# Side-chain replacements in a nanobody against a bacterial MmcQ/YjbR protein

The target is a bacterial MmcQ/YjbR family DNA-binding protein.

Target sequence: MDLERARRFALSLPEAAEAPHFNYTSFRVAGKIFATAPPEGTHLHVFVDEEQREAALAIEPGFLEKLHWGKQVLGLRVTLAKAKPKFVESLLRQAWARKAPKRLL

Starting nanobody, numbered sequentially like the target: QVQLVESGGGSVQAGGSLRLSCAASGNVSGIAIFGWFRQAPGKEREGVAALDLSYGTTYYADSVKGRFTVSLDNAKNTVYLQMNSLKPEDTALYYCAAPVIHFPDGGNDFDFKNYWGQGTQVTVSA

A model of the two together, with the target as the first chain:
């Protein structure tokens, strides 16, 4: 899949918004980041919890890896060129749901 | 806590150069990105450059590409912004910033809080 498809899906989620985050594009709900995209357009960073991350890595290790932030692991780093679109869209919805206000769930 | 202190601002004629410094202290091991921002009078603050330590990339706004360079001195925990071929349009208050992760409920929920320096003035005369 490409970044534009991921972007369109992320922004289709209720109250999702796009904003800069340093070198990244960020996708936010209620001001909280649920995903980011590096400027090269080759990867997507999806902020899922440990349970969601480990489950996804077990199913699709071919295009997923741990997302590092220094010594922290914040979710999944997606290699877009190899990614299955429906799987990534499921991850984006999970990440969005973790940050969304309860009224949207 | 993270503290960021900028220095190296000043006045210069168009075509000149300046180097800004951003010294980081406190919990610096948790920083994975340093960003340079600027705000001109009457304008919104804008991103200028960033250094991504986790994935080894740099970012530059289109208005400064080819003229500005970001770099890091790991030994001093200091990020630099080399500004060449300065233009009057580069006149602004320049800030260093870094996003830091907060875990308000003990690690399952997190968000980013940006820490900012006080700013250093750059003035470019025609």
């Amino acid at each position: 899949m490409d970044l534009e498809r991921a972007r369109r899906f992320a922004l289709s989620l209720p109250e999702a918004a796009e904003a800069p985050h340093f070198n990244y594009t960020s996708f936010r709900v209620a001001g909280k980041i649920f995903a980011t995209a590096p400027p090269e357009g080759t990867h997507l960073h999806v902020f899922v919890d440990e349970e969601q991350r480990e489950a996804a890595l077990a199913i699709e290790p071919g295009f997923l890896e741990k997302l590092h932030w220094g010594k922290q692991v914040l979710g999944l780093r997606v290699t877009l060129a190899k990614a299955k679109p429906k799987f990534v869209e499921s991850l984006l919805r999970q990440a969005w749901a973790r940050k969304a206000p309860k009224r949207l769930l | 806590q993270v503290q960021l202190v900028e220095s190296g601002g000043g006045s210069v004629q168009a075509g000149g150069s300046l180097r800004l410094s951003c010294a980081a202290s406190g919990n610096v091991s948790g920083i994975a990105i340093f960003g340079w921002f600027r705000q001109a009078p009457g304008k919104e603050r804008e991103g200028v450059a960033a250094l991504d330590l986790s994935y080894g990339t740099t970012y530059y706004a289109d208005s400064v590409k080819g003229r500005f360079t970001v770099s890091l001195d790991n030994a001093k925990n200091t990020v630099y912004l080399q500004m060449n071929s300065l233009k009057p349009e580069d006149t602004a208050l320049y800030y260093c910033a870094a996003p830091v992760i907060h875990f308000p409920d003990g690690g399952n929920d997190f968000d980013f809080k940006n820490y900012w320096g006080q700013g250093t003035q750059v003035t470019v005369s025609a």

All structures and binding effects here are computed predictions that have not been tested experimentally.

## 1. Y59E/F112Y

The nanobody variant Y59E/F112Y was far less likely to bind than the starting design, by the model. Y59 in CDR2 had rested against target N23, while F112 in CDR3 had sat among target H21, I33, F47, W69 and L74. The variant could not be placed reliably, leaving the roles of the new charge and hydroxyl unresolved.

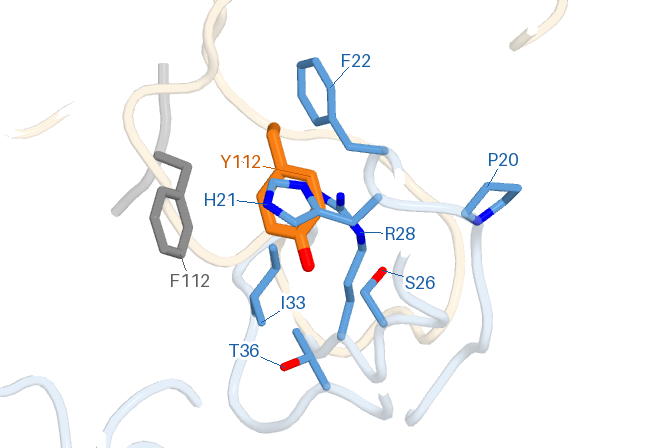
F112Y overlaid on the earlier pose near target H21, F22 and I33, with the old side chain gray, the new one orange and target residues blue. Only one of the repeated predictions is pictured each time, with dashes for its possible hydrogen bonds; the discussion ignores those that don't recur across predictions.

## 2. Y55V/F103N

Y55V/F103N was a much poorer predicted binder, with no dependable pose. Y55 in CDR2 had lain against target H45, L67 and R77 and hydrogen-bonded to the H68 backbone, whereas F103 in CDR3 only grazed target Q72. Valine may be too short for that surface, although both rings were removed together.

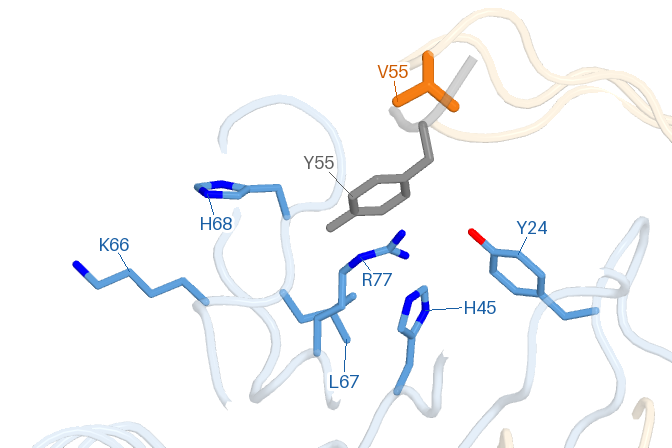
Y55V overlaid on the earlier pose near target H45, L67, H68 and R77.

## 3. N108D/F112Y

N108D/F112Y underperformed in silico. In CDR3, position 108 lost its backbone hydrogen bond to target R98 and found no stable partner. Y112 still met target H21, I33 and W69 but lost F47 and L74, suggesting a poorer fit in this largely nonpolar pocket.

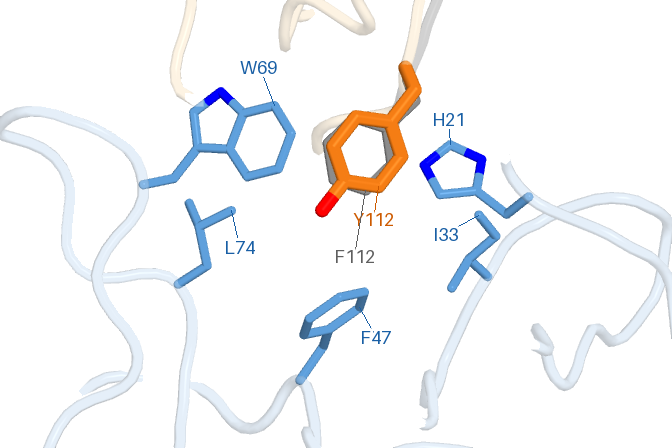
F112Y among target H21, I33, F47, W69 and L74.

## 4. Y55F/P99A/N114D

Y55F/P99A/N114D left predicted binding about the same. F55 kept target H45 and R77 but gave up L67 and the H68 hydrogen bond. In CDR3, the smaller A99 retained target F22 while losing H21 and W69, and D114 traded packing on F22 for a hydrogen bond to H21. Nanobody S54 also gained contact with target W69, so gains and losses may have canceled.

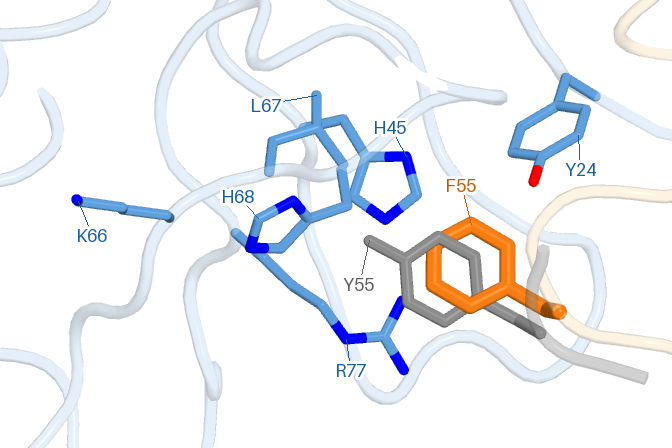
Y55F beside target H45, L67, H68 and R77.

## 5. Y55F/Y59H/N114D

By the model, Y55F/Y59H/N114D was about as likely to bind as the starting design. H59 stayed against target N23, hydrogen-bonded to it and reached P39, while D114 bonded to target H21 without leaving F22. Against these gains, F55 again lost target L67 and H68, and nanobody S54 lost its hydrogen bond to the target G70 backbone.

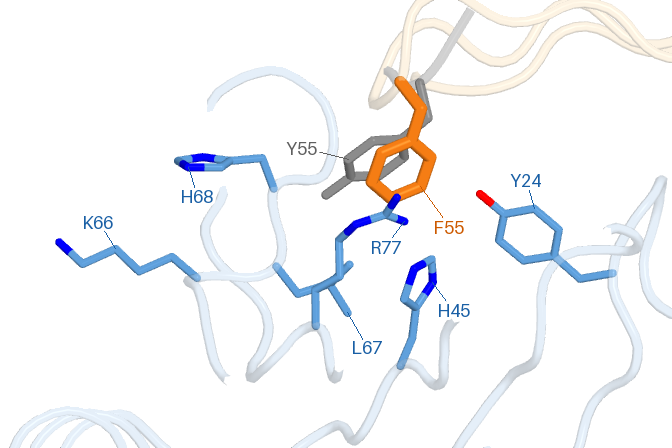
Y55F with target Y24, H45, L67, H68 and R77.

## 6. Y55W/T57M/N114S

Y55W/T57M/N114S was expected to be a weaker binder. The larger W55 touched target H45 and R77 but lost L67 and the H68 hydrogen bond. M57 in CDR2 reached target E40, which threonine had only brushed, and S114 stayed against target F22. F55 had shown the same losses without an overall penalty, so the contacts do not readily explain this result.

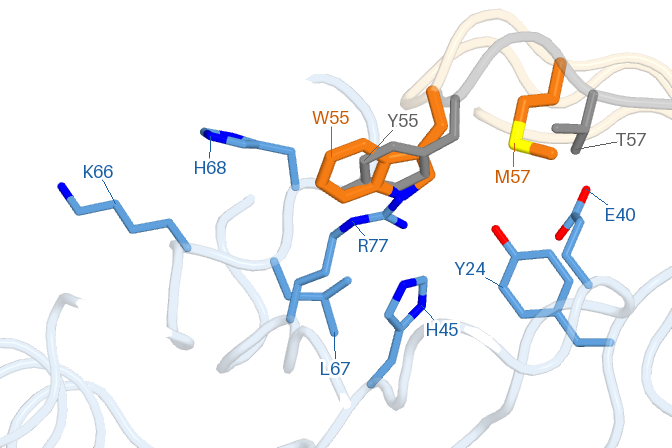
Y55W and T57M near target E40, H45 and R77.

## 7. I101G/N114D

I101G/N114D was predicted to stabilize the complex and became the current lead. In CDR3, G101 gave up isoleucine's packing on target W69 and L74 for a backbone hydrogen bond to Q72. D114 exchanged contact with target F22 for a hydrogen bond to H21.

Elsewhere, nanobody P99 gained a backbone hydrogen bond to target W69, and S29 in CDR1 settled against target K71, bonding backbone to backbone. Glycine's flexibility may have let the loops seat more closely, although neither replacement was tested alone.

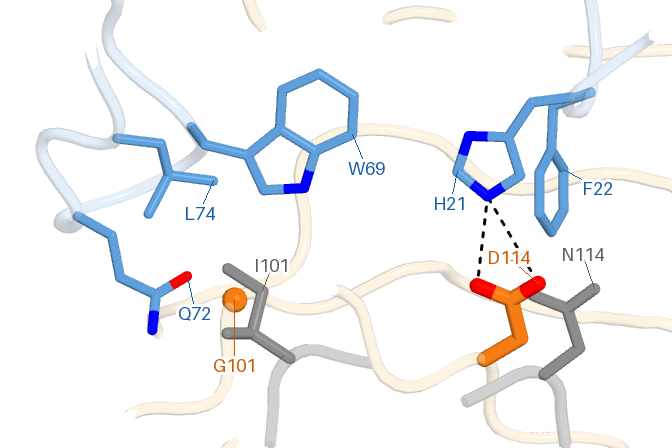
I101G and N114D with target H21, F22, W69, Q72 and L74.

## 8. Y55F

Y55F alone outperformed the current lead in silico and was carried forward. The ring stayed on target R77 but exchanged H45, L67 and the H68 hydrogen bond for P38 and H43. Losing the hydroxyl may have freed it to find a better resting place. Earlier combinations containing Y55F had been neutral, so its benefit may depend on the surrounding sequence.

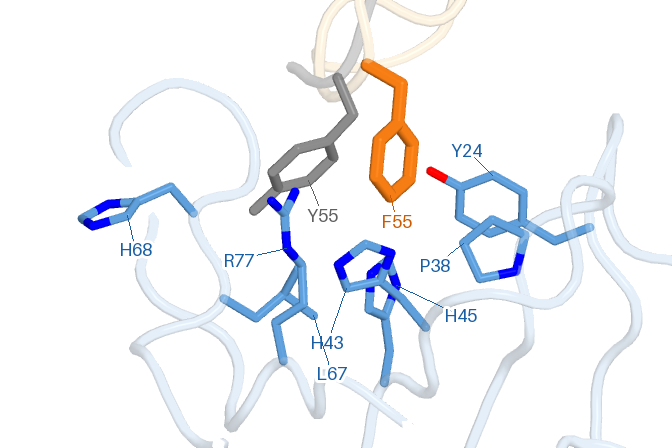
Y55F among target P38, H43, H45 and R77.

## 9. S29K/F110T/D111L

S29K/F110T/D111L was predicted to destabilize the complex severely, and no credible pose emerged. S29 had contacted target K71. In CDR3, F110 had packed against target F47 and L74, and D111 had formed salt bridges with target K32 and K99. Placing lysine beside lysine, removing a ring and deleting a complementary charge could each have contributed.

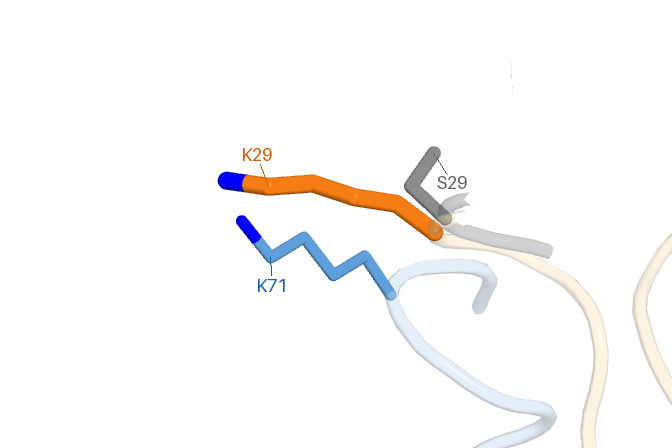
S29K overlaid on the earlier pose beside target K71.

## 10. N108K/F110P/D114P

N108K/F110P/D114P was far less likely to bind, by the model, and its placement was uncertain. N108 had touched target D49, F110 had combined its ring packing with a backbone hydrogen bond to target K99, and D114 had engaged target H21 and F22. Proline restricts the backbone and lacks an amide hydrogen, so two of them may have distorted CDR3.

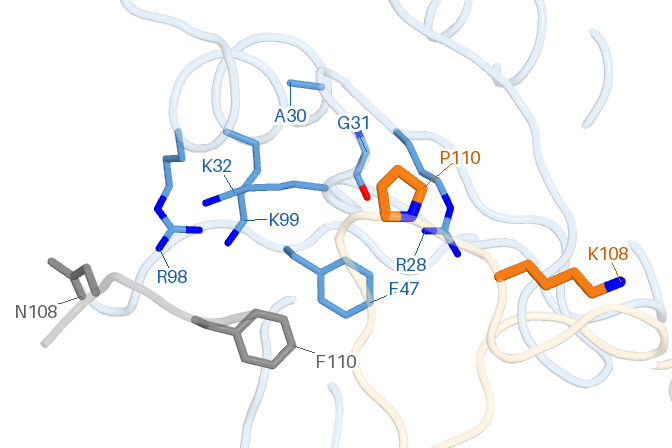
F110P and N108K overlaid on the earlier pose near target F47, R98 and K99.

## 11. S29H

S29H made little difference in silico and was not kept. Histidine preserved both the packing and the backbone hydrogen bond with target K71, although nanobody D111 lost its salt bridge to target K32. A bond between backbones needs no particular side chain, which may explain the tolerance.

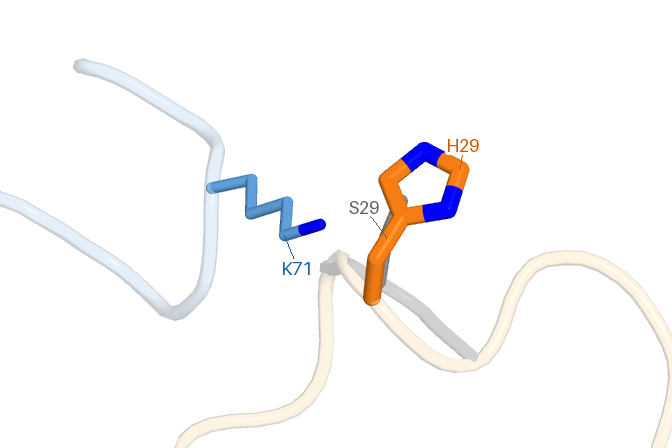
S29H beside target K71.

## 12. D111E

D111E was a comparable predicted binder, so the current lead stood. The longer glutamate kept the salt bridge to target K32 but lost the one to K99. One pairing with these lysines appeared sufficient.

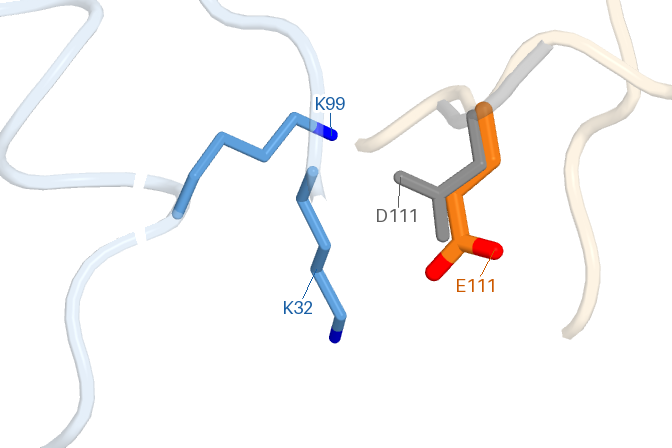
D111E with target K32 and K99.

## 13. P99F

P99F underperformed badly in silico, giving no trustworthy pose. Proline had nestled against target H21, F22 and W69, with a backbone hydrogen bond to W69. Since alanine had been tolerated in an earlier combination, excess bulk is a likelier cause than the loss of proline's rigidity.

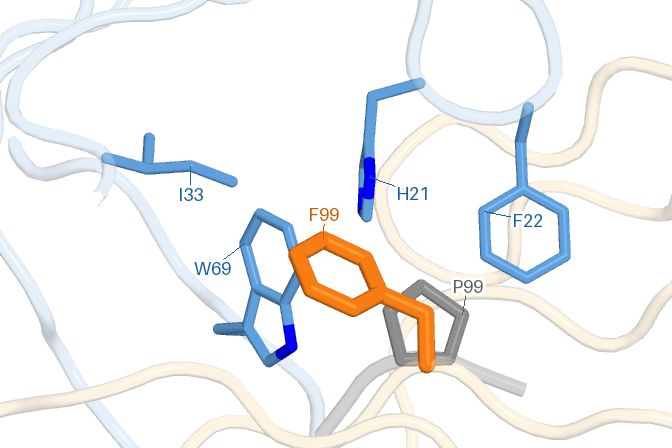
P99F with target H21, F22, I33 and W69.

## 14. F112Y

F112Y alone was expected to be a much weaker binder. Phenylalanine had filled the pocket of target H21, I33, F47, W69 and L74, whereas the tyrosine variant had no reliable placement. The only addition was a hydroxyl, which probably costs too much to bury there and may also have burdened the earlier F112Y combinations.

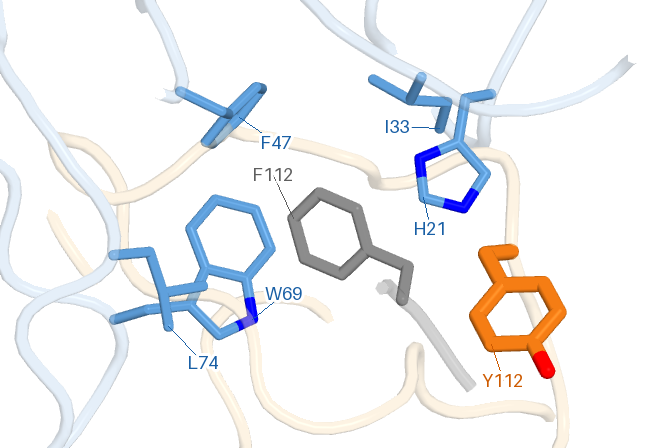
F112Y overlaid on the earlier pose among target H21, I33, F47, W69 and L74.

## 15. S54N/Y59H/N108Q

S54N/Y59H/N108Q was a better predicted binder and became the current lead. In CDR2, S54 had only skimmed the target, but the longer N54 hydrogen-bonded to target Y24 and leaned on W69. H59 added a hydrogen bond to target N23 and contact with P39. Q108 loosened its contact with target D49, and nanobody D111 lost its bridge to target K32. The new CDR2 bonds plausibly explain the gain, though no replacement was isolated.

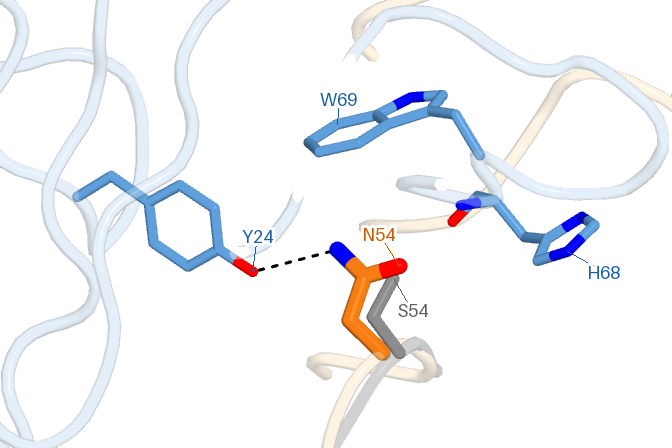
S54N with target Y24, H68 and W69.

## 16. A50L/F112Y

The model made A50L/F112Y far less likely to bind. L50 in CDR2 added target F22 to alanine's contact with N23, and Y112 kept all of phenylalanine's neighbors, while nanobody F55 lost target R77. These modest changes hardly explain so large a drop, but it fits the suspected cost of burying the hydroxyl.

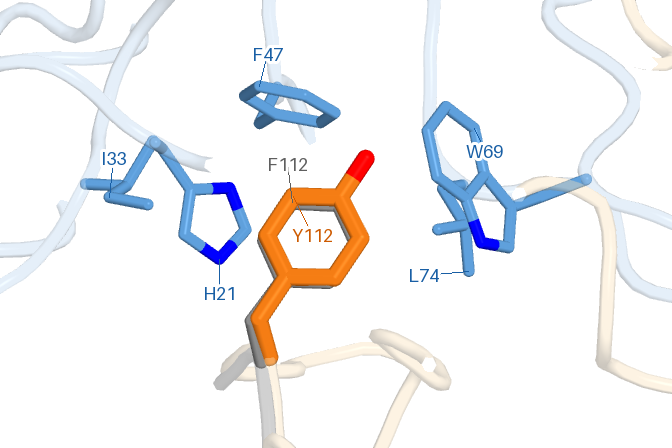
F112Y surrounded by target H21, I33, F47, W69 and L74.

## 17. D52L/D114F

D52L/D114F was predicted to destabilize the complex greatly and yielded no convincing pose. D52 in CDR2 had hydrogen-bonded to target N23 and Y24, and D114 to target H21. Neither hydrophobic side chain can make such bonds, so the variant probably lost polar anchors in both loops.

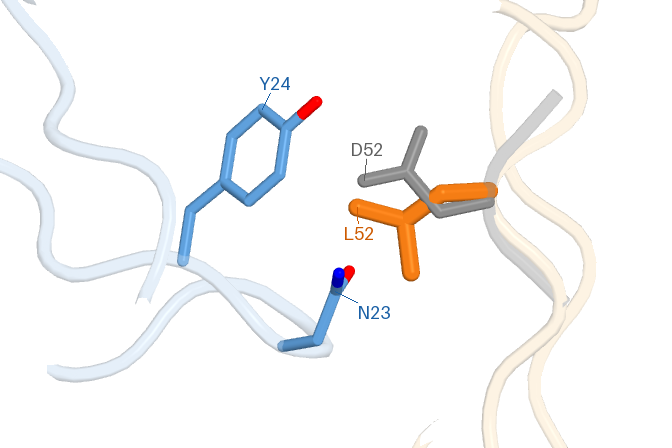
D52L overlaid on the earlier pose beside target N23 and Y24.

## 18. A32L

A32L was a far poorer predicted binder. Alanine in CDR1 had sat against target W69, but with leucine the nanobody adopted a different pose, in which L32 only grazed target I33. The space beside W69 seems too tight for the larger side chain.

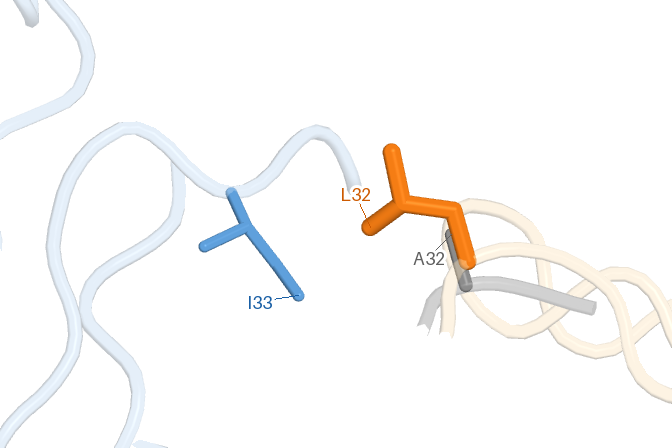
A32L near target I33, with the old binder overlaid on the new pose.

## 19. G35T/F112W/D114Q

G35T/F112W/D114Q strongly underperformed in silico. W112 kept the pocket contacts and added target F22, Q114 lost the hydrogen bond to target H21, and position 35 in CDR1 remained marginal. The pose shifted, bringing nanobody N54, F55 and F103 to target G70, L67 and Q72, respectively, but separating nanobody S29 from target K71 and nanobody I33 from target F22. Added bulk may have displaced the binder, though no single replacement can be blamed.

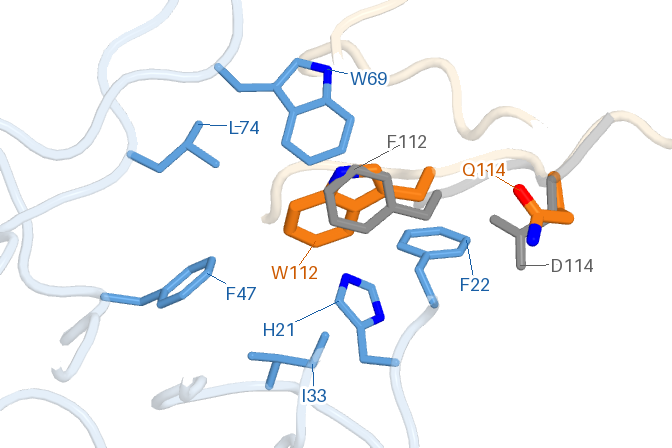
F112W and D114Q near target H21, F22 and W69, with the old binder overlaid on the new pose.

## What this target wants from a binder

The best design was variant 15, carrying S54N/Y55F/Y59H/I101G/N108Q/N114D. It had a confidently modeled interface and was expected to be a much stronger binder than the starting nanobody.

Final sequence: QVQLVESGGGSVQAGGSLRLSCAASGNVSGIAIFGWFRQAPGKEREGVAALDLNFGTTHYADSVKGRFTVSLDNAKNTVYLQMNSLKPEDTALYYCAAPVGHFPDGGQDFDFKDYWGQGTQVTVSA

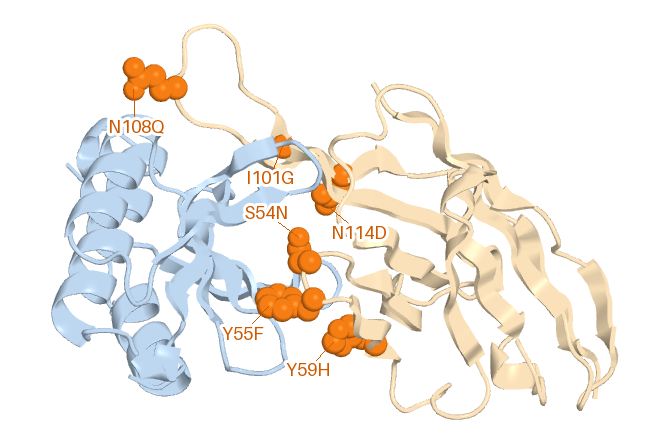
The final complex, with the target pale blue, the binder pale orange and side chains that differ from the start as orange spheres.

The predictions favor a close-fitting nonpolar center, with nanobody F112 in the target pocket of H21, I33, F47, W69 and L74, and nanobody F110 against target F47 and L74. Compact A32 and P99 suit the space beside target W69, and nanobody I33 covers target F22, Y24 and W69. Phenylalanine at 55 suits the surface around target P38, H43, H45 and R77.

Around this center, they favor hydrogen-bonding side chains: nanobody D52, N54 and H59 toward target N23 and Y24, and D114 toward target H21. Acidic residues at 109 and 111 complement target R98 and K99, while S29 and G101 make backbone bonds to target K71 and Q72. Support for several of these choices comes only from combined replacements or modeled contacts.

The clearest changes to avoid, by the model, are a hydroxyl at 112 and added bulk at 32 or 99. Combinations that removed the ring at 55 or 110, or made 52 and 114 hydrophobic, also fared poorly.